Student: The target is a DUF4440 domain-containing protein from Bacteroidota: MIRGEVWKTVRGINRHWAVTEDMDSLALLLHPDMVMVSPDSKEPIRGRKQIVESYRGYARYAQTVSLVEREPSVQLYHNNKTAVVTYLYDLVIKVPSGETQQYSGRDMYTLIFEGGRWVAVAQHYSSLP

The starting antibody Fv, with its heavy chain (HC) and light chain (LC) each numbered sequentially, is: VH: EVQLVESGGGLVQPGGSLRLSCAASEFNVEERRMSWVRQAPGKGLEWVSVIDIDGDTGYADSVKGRFTISRDSSKNTLYLQMNSLRAEDTAVYYCARQHSTDYFHYWGQGTLVTVSS VL: DIQMTQPPSPLFASVGDRVTITCRASQSIKYVLAWYQQKPGKAPKLLIYKASILRSGVPSRFSGSGSETEFTLTISSLQPDDFATYYCQQYYNSPTTFGQGTKVEIK

Predicted complex (target, then binder):
């Protein structure tokens, strides 16, 4: 099912930065012109290279203990060539001090089907209150 | 099993040129950050050059302007073109696949370059 | 450039010894440090990343510790296979740089 393939791509993105720490595989799932908006930066991060460097910095600093995606929703548009994906997440990390930190939030991806595969073109995440 | 096999080393005079090759198996070279790392005889390791998946390159100051890293996806091969070679370029040259956080996860066995009159 | 300094080589040890190898960075690199083992005629082999995390398949007698500017690699009980040269690498800033190496030799 097309929705399942889209969700698998988003799960793949998350597995690459959080589980395998494989930024090169992560980059293959991102559009070169992708934009990321996050609560950690006032300005959007523009471009795949810069977004991947943000994840690379995370992987150098922290170890992901767990990442759980909940309540995924996939909306398809433009003859099943554009997707909007939303989900809630729970993230537990360990920082160099040995301390664990817990974050809960929500994530939105926009993806396009291009060159026989789904690639992310935009992401926005924010913390839950 | 990931394998990296270097070739093209040999004896060359100062000012000469040489091209090193690194054949990769079990992954596509254009989909990974790839580096050359060298080790002069009896010395430590020195990073030389990198190419990333976007084709952007980086070089150590000691080789900048003289060495060029490239790849050929049809042959699944990484290259290092070395020009204006100097005696201090004498080393074993390793092809290495970088982990995405820049430590070196996989290494070839190396190829020796000797620059001598 | 961040300079990585390892103490003078060689370090002499016997099978069964606890061996500690140190590495100092010229500025803080937080925990962004790797350790490699290299035997003569062979390529380096990654042992440890993030200062303390063992690569899968590396024996548990190897451990790493430290942060900021001071790091150690410890071999709790030296085995015959552990006589080799050990390099630290910072990958915090470009260009990535290595220590000069510490050779562990039989006493």

Tutor: All the structures and binding outcomes here are computed predictions, not measurements.

Student: LC V32, in CDR-L1, rests against target R60. Is LC V32N a swap I'd regret ordering?

Tutor: No, predicted binding improves, making this the current lead. Asparagine keeps the packing and hydrogen-bonds to the R60 backbone, which valine's side chain cannot do. That probably outweighs the contacts lost between HC R33 and target R56, and between HC T101 and the R60 backbone.

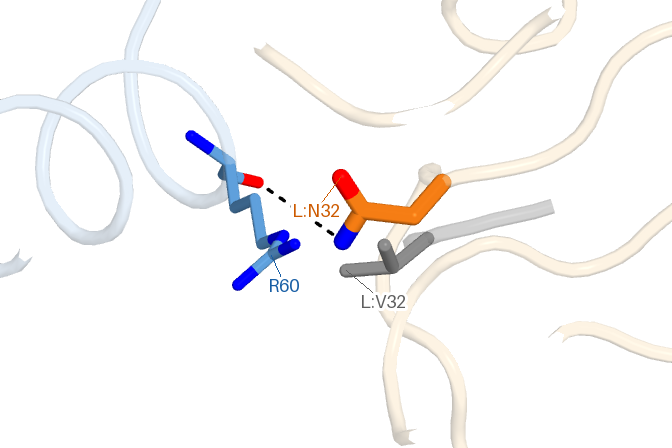
LC V32N beside target R60, with the old side chain gray, the new one orange and the target blue. The close-ups each come from a single predicted structure, whose polar contacts are dashed; some don't hold up in repeat predictions, and the text doesn't count them.

Student: Next door, LC Y31 touches target R60, Y61, A62 and P96, with hydrogen bonds to the Y61 and A62 backbone. Is LC Y31W stronger, weaker or unchanged?

Tutor: Stronger in the model, and we keep it. Tryptophan bonds to the R60 backbone, as LC N32 stops doing so, and spreads over target Y61, A62, Q63, K94, V95 and P96. Its larger ring likely buries more surface by reaching those strand residues.

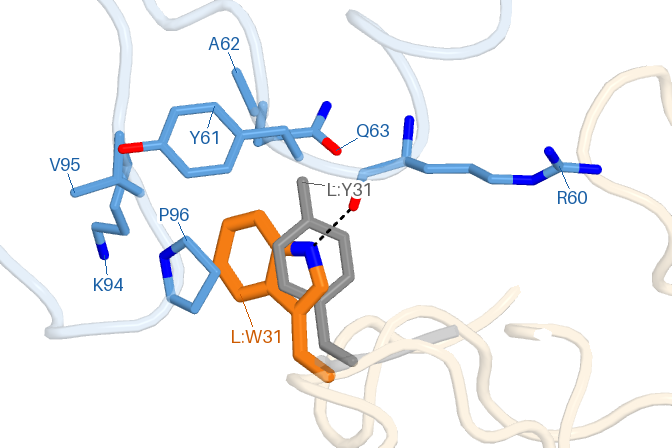
LC Y31W with target R60 through Q63 and K94 through P96.

Student: LC Y92, in CDR-L3, has no steady contact. With LC Y92D, would the binder hold on more firmly?

Tutor: No, about as firmly, by prediction, so the current lead stands. Aspartate only grazes target R60, perhaps too loosely for their opposite charges to matter.

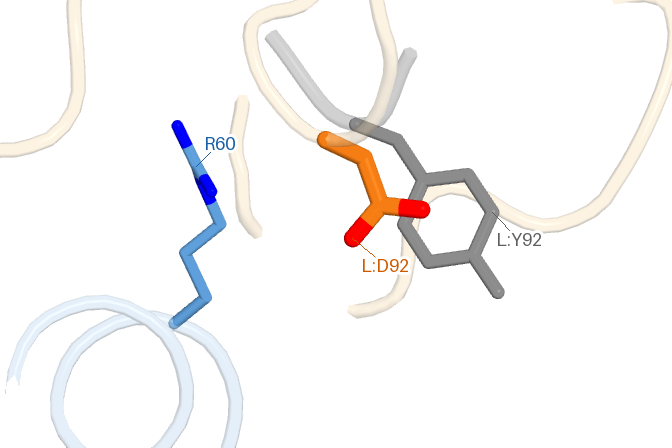
LC Y92D near target R60.

Student: HC D54, in CDR-H2, forms a salt bridge with target R48, and HC T101, in CDR-H3, lies against target A59 and R60. Would I regret HC D54Y with HC T101P?

Tutor: No, binding is predicted to improve, and both carry forward. Tyrosine gives up the bridge to lie against target K49, while proline touches A59. The ring may cover lysine's hydrocarbon stem and proline may stiffen the loop, but neither earns separate credit.

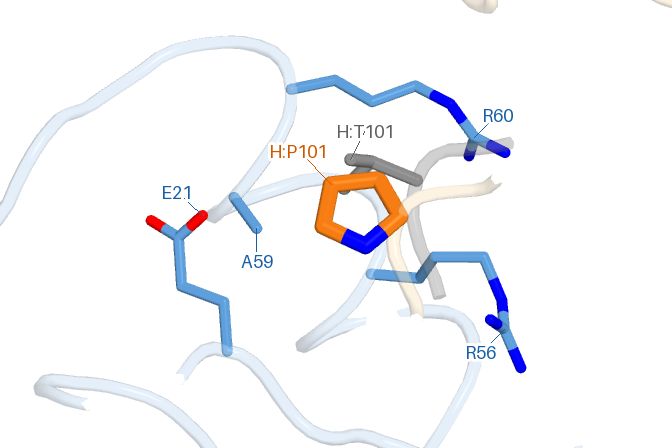
HC T101P with target E21, R56, A59 and R60.

Student: In CDR-H1, HC E31 leans on target L28, while HC R32 pairs with target D22 and hydrogen-bonds to S25. How would you sort HC E31M with HC R32L?

Tutor: As a much weaker predicted binder. Methionine still meets L28, but leucine merely brushes target D24. Losing arginine's salt bridge and hydrogen bond on this acidic patch is the likeliest cause, though the swaps come together.

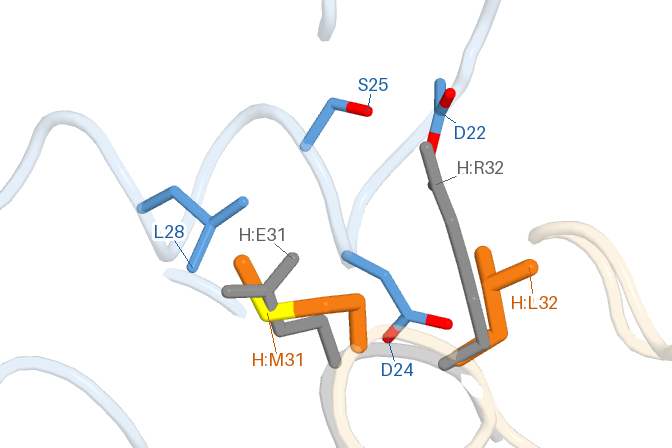
HC E31M and HC R32L with target D22, D24, S25 and L28.

Student: HC Y54 lies against target K49. Would HC Y54K give a firmer hold?

Tutor: No, the predicted hold is far weaker. The model finds no reliable binding pose, so new contacts can't be read. Plausibly, target R48 and K49 repel another positive charge.

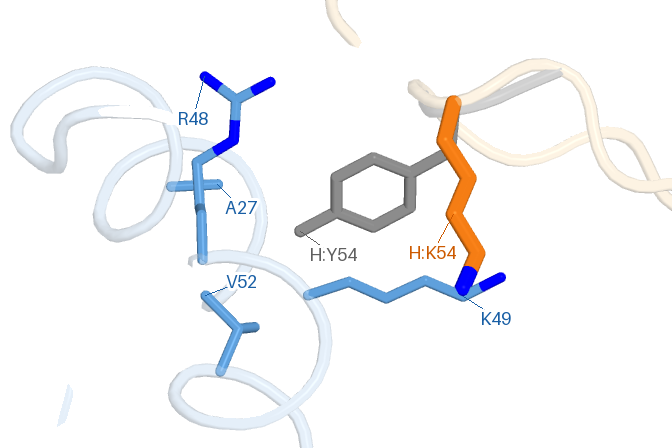
HC Y54K laid onto the earlier design's pose, with target A27, R48, K49 and V52.

Student: HC D56, in CDR-H2, makes a salt bridge to target K49, and LC I53, in CDR-L2, grazes target Q63. Would I regret HC D56L plus LC I53L?

Tutor: Probably; predicted binding falls sharply. LC L53 settles against Q63, but HC L56 hardly reaches K49. I suspect the lost charge pair, since leucine offers nothing to lysine's charged tip.

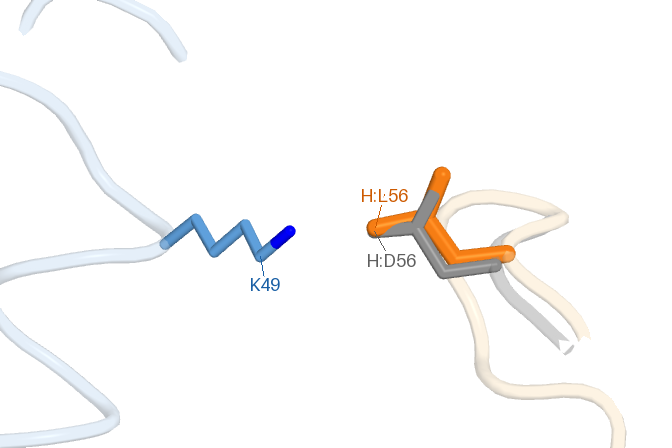
HC D56L beside target K49.

Student: HC Y54 rests on target K49, and LC W31 covers target Y61 through Q63 and K94 through P96. Which bin takes HC Y54F with LC W31Y?

Tutor: Weaker, in the prediction. Phenylalanine contacts target R48 and K49. Tyrosine makes hydrogen bonds to the target backbone but no longer reaches K94 or V95. That fits the earlier preference for tryptophan, though removing the hydroxyl of HC Y54 could also matter.

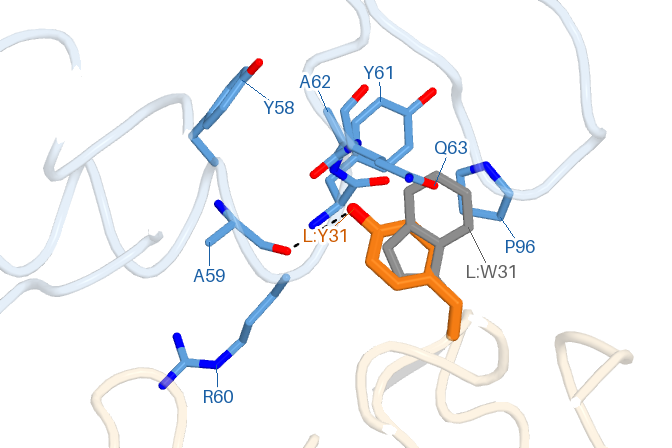
LC W31Y with target Y58 through Q63 and P96.

Student: Again, HC Y54 meets target K49 and LC I53 skims target Q63. Would HC Y54H with LC I53S tighten the grip?

Tutor: No, the computed grip loosens. Histidine still touches K49, serine has no steady partner, and LC W31 loses target Y61. Both new side chains are smaller and more polar, so they may bury less surface.

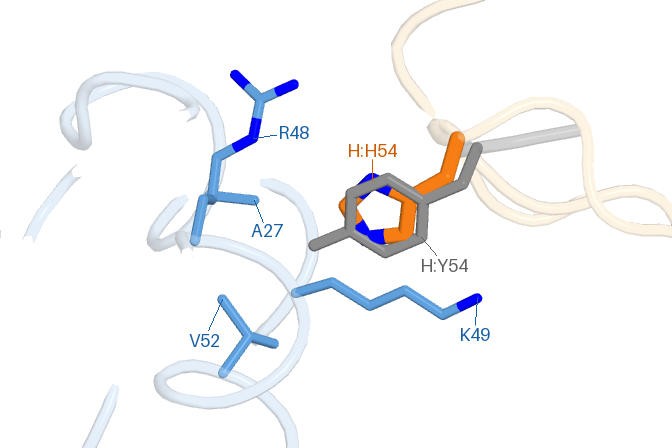
HC Y54H with target A27, R48, K49 and V52.

Student: HC D56 pairs with target K49, while HC S100, in CDR-H3, touches target M23 and hydrogen-bonds to R56. Are HC D56T and HC S100L an order I'd regret?

Tutor: Probably; binding is modelled as far worse. Threonine keeps an uncharged hydrogen bond to K49, and leucine presses on M23 and R56 without serine's hydrogen bond. Either loss could hurt, though both steep drops involving HC D56 suggest its charge matters.

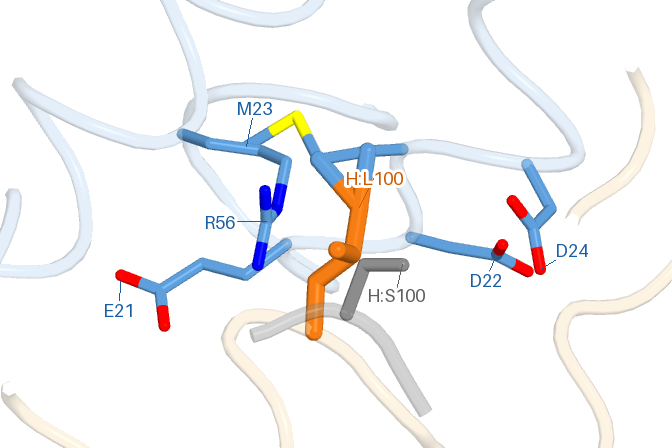
HC S100L with target E21 through D24 and R56.

Student: LC K30, in CDR-L1, brushes target R60 and P96, and LC Y92 brushes R60. Stronger, weaker or unchanged for LC K30L with LC Y92D?

Tutor: Stronger by prediction, giving a new current lead. Leucine packs against R60 and aspartate makes a backbone hydrogen bond with it, while HC D102 loses its R60 salt bridge. Removing a positive charge beside arginine plausibly helps. LC Y92D alone made no difference earlier, which points to leucine or to the combination.

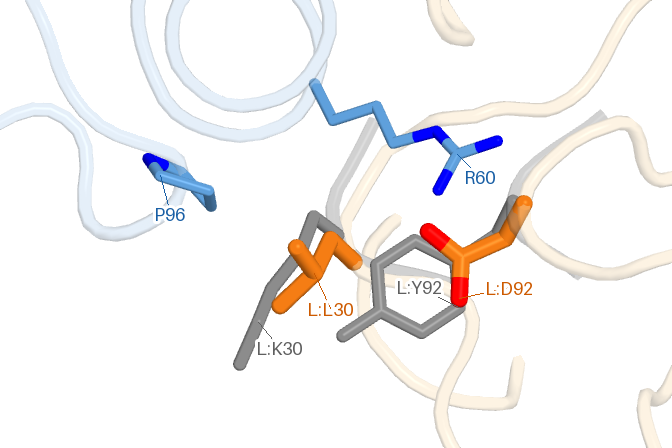
LC K30L and LC Y92D with target R60 and P96.

Student: HC R33, in CDR-H1, has a backbone hydrogen bond with target D24 and sits near the like charge of target R56. Would HC R33M hold more firmly?

Tutor: No, about as firmly in the model, so we don't adopt it here. Methionine keeps the backbone bond and removes the charge, suggesting that the repulsion costs little.

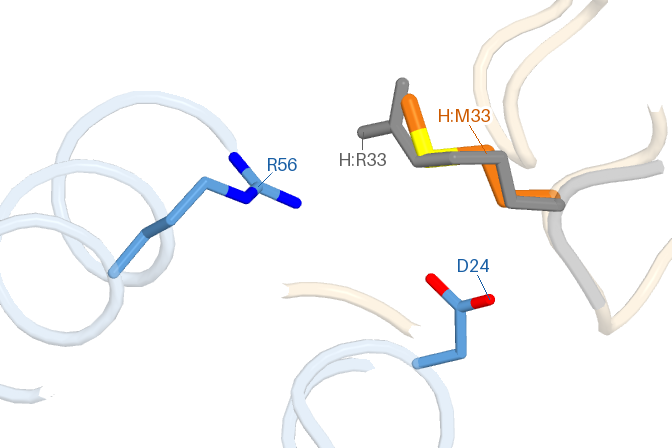
HC R33M with target D24 and R56.

Student: HC E31 rests on target L28. Would I regret HC E31D?

Tutor: Not really; predicted binding is about the same, and the current lead stays. Aspartate still reaches L28, so the extra length seems unnecessary.

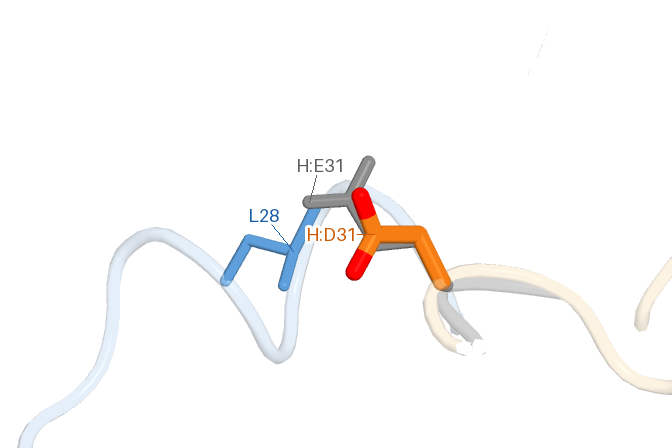
HC E31D beside target L28.

Student: In CDR-H2, HC I53 packs against target D24, and HC Y54 against target K49. Where do HC I53H and HC Y54E land?

Tutor: In the weaker bin, as modelled. Histidine shifts to target A27, while glutamate touches K49 and bridges to R48. HC D52 also regains a bridge to K49, though HC S100 loses a backbone bond to target M23. The added charge pairs may not repay the lost isoleucine and tyrosine packing.

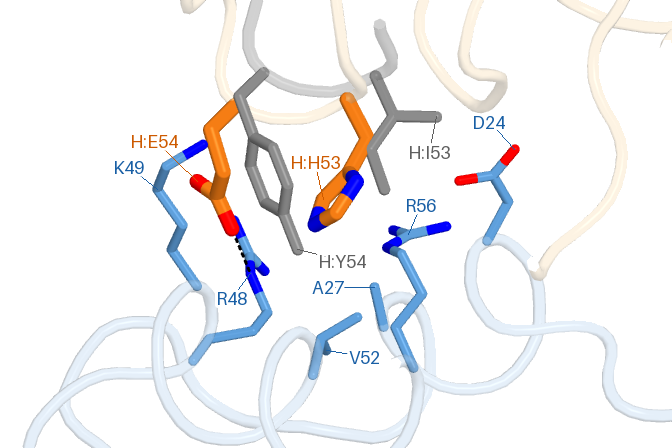
HC I53H and HC Y54E with target D24, A27, R48, K49, V52 and R56.

Student: HC R33 has its backbone bond with target D24, and HC G58, in CDR-H2, has no steady contact. HC D102, in CDR-H3, now pairs with target R56, and LC I53 skims target Q63. Would HC R33M, HC G58D, HC D102G and LC I53L together hold more firmly?

Tutor: Yes, more firmly by prediction, and all are kept. Methionine preserves the D24 bond, LC L53 packs against Q63, and neither HC D58 nor HC G102 has a steady partner. The contacts don't fully explain the gain, since a salt bridge disappears and HC R33M alone was neutral. Still, LC I53L appearing here strengthens the suspicion that HC D56L caused the earlier drop.

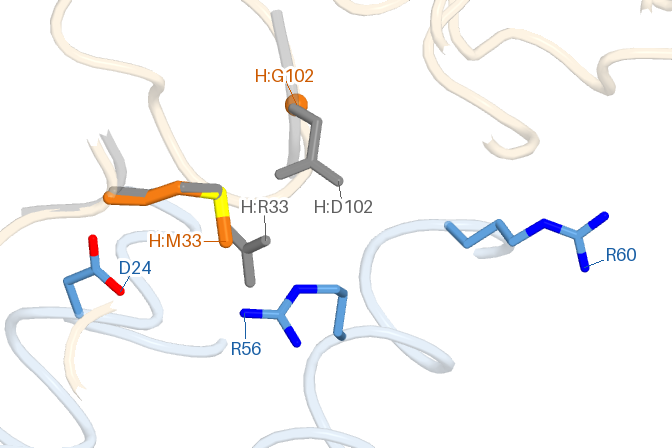
HC R33M and HC D102G with target D24, R56 and R60.

Student: Which design is best overall?

Tutor: This last one, predicted to bind far better than the start, with a confidently modelled interface. It carries HC R33M, D54Y, G58D, T101P and D102G, plus LC K30L, Y31W, V32N, I53L and Y92D.

Its sequence is: VH: EVQLVESGGGLVQPGGSLRLSCAASEFNVEERMMSWVRQAPGKGLEWVSVIDIYGDTDYADSVKGRFTISRDSSKNTLYLQMNSLRAEDTAVYYCARQHSPGYFHYWGQGTLVTVSS VL: DIQMTQPPSPLFASVGDRVTITCRASQSILWNLAWYQQKPGKAPKLLIYKASLLRSGVPSRFSGSGSETEFTLTISSLQPDDFATYYCQQYDNSPTTFGQGTKVEIK

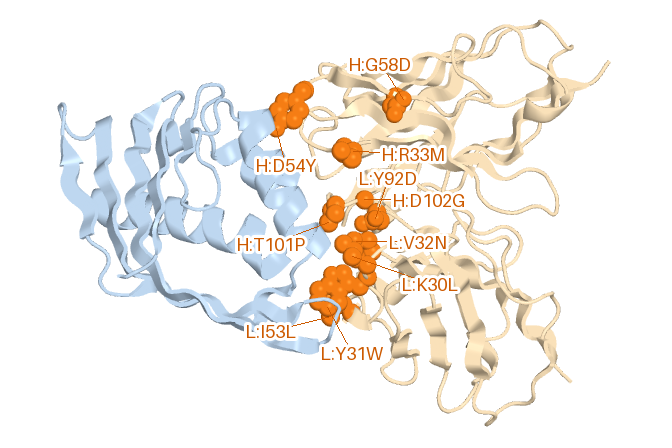
The final complex, with the target pale blue, the binder pale orange and side chains that differ from the start as orange spheres.

Student: So what does this target want from a binder?

Tutor: The predictions favor surrounding target R60 with nonpolar packing from LC L30, a hydrogen-bonding amide at LC N32 and an acid at LC D92, which forms a salt bridge in the final model. Beside it, the broad ring of LC W31 covers target Y61 through Q63 and K94 through P96. LC K50 and HC H99, never varied, engage target E21.

They also favor a positive HC R32 facing target D22, a small polar HC S100 by target M23 and R56, and both tyrosine at HC 54 and aspartate at HC 56 against target K49. Much of that evidence comes from paired swaps, so individual roles remain inferred. HC 31 and HC 33 tolerate some change.

For predicted binding, avoid lysine beside target R48 and K49, shrinking LC W31, and trading the polar contacts of HC R32, D56 or S100 for leucine.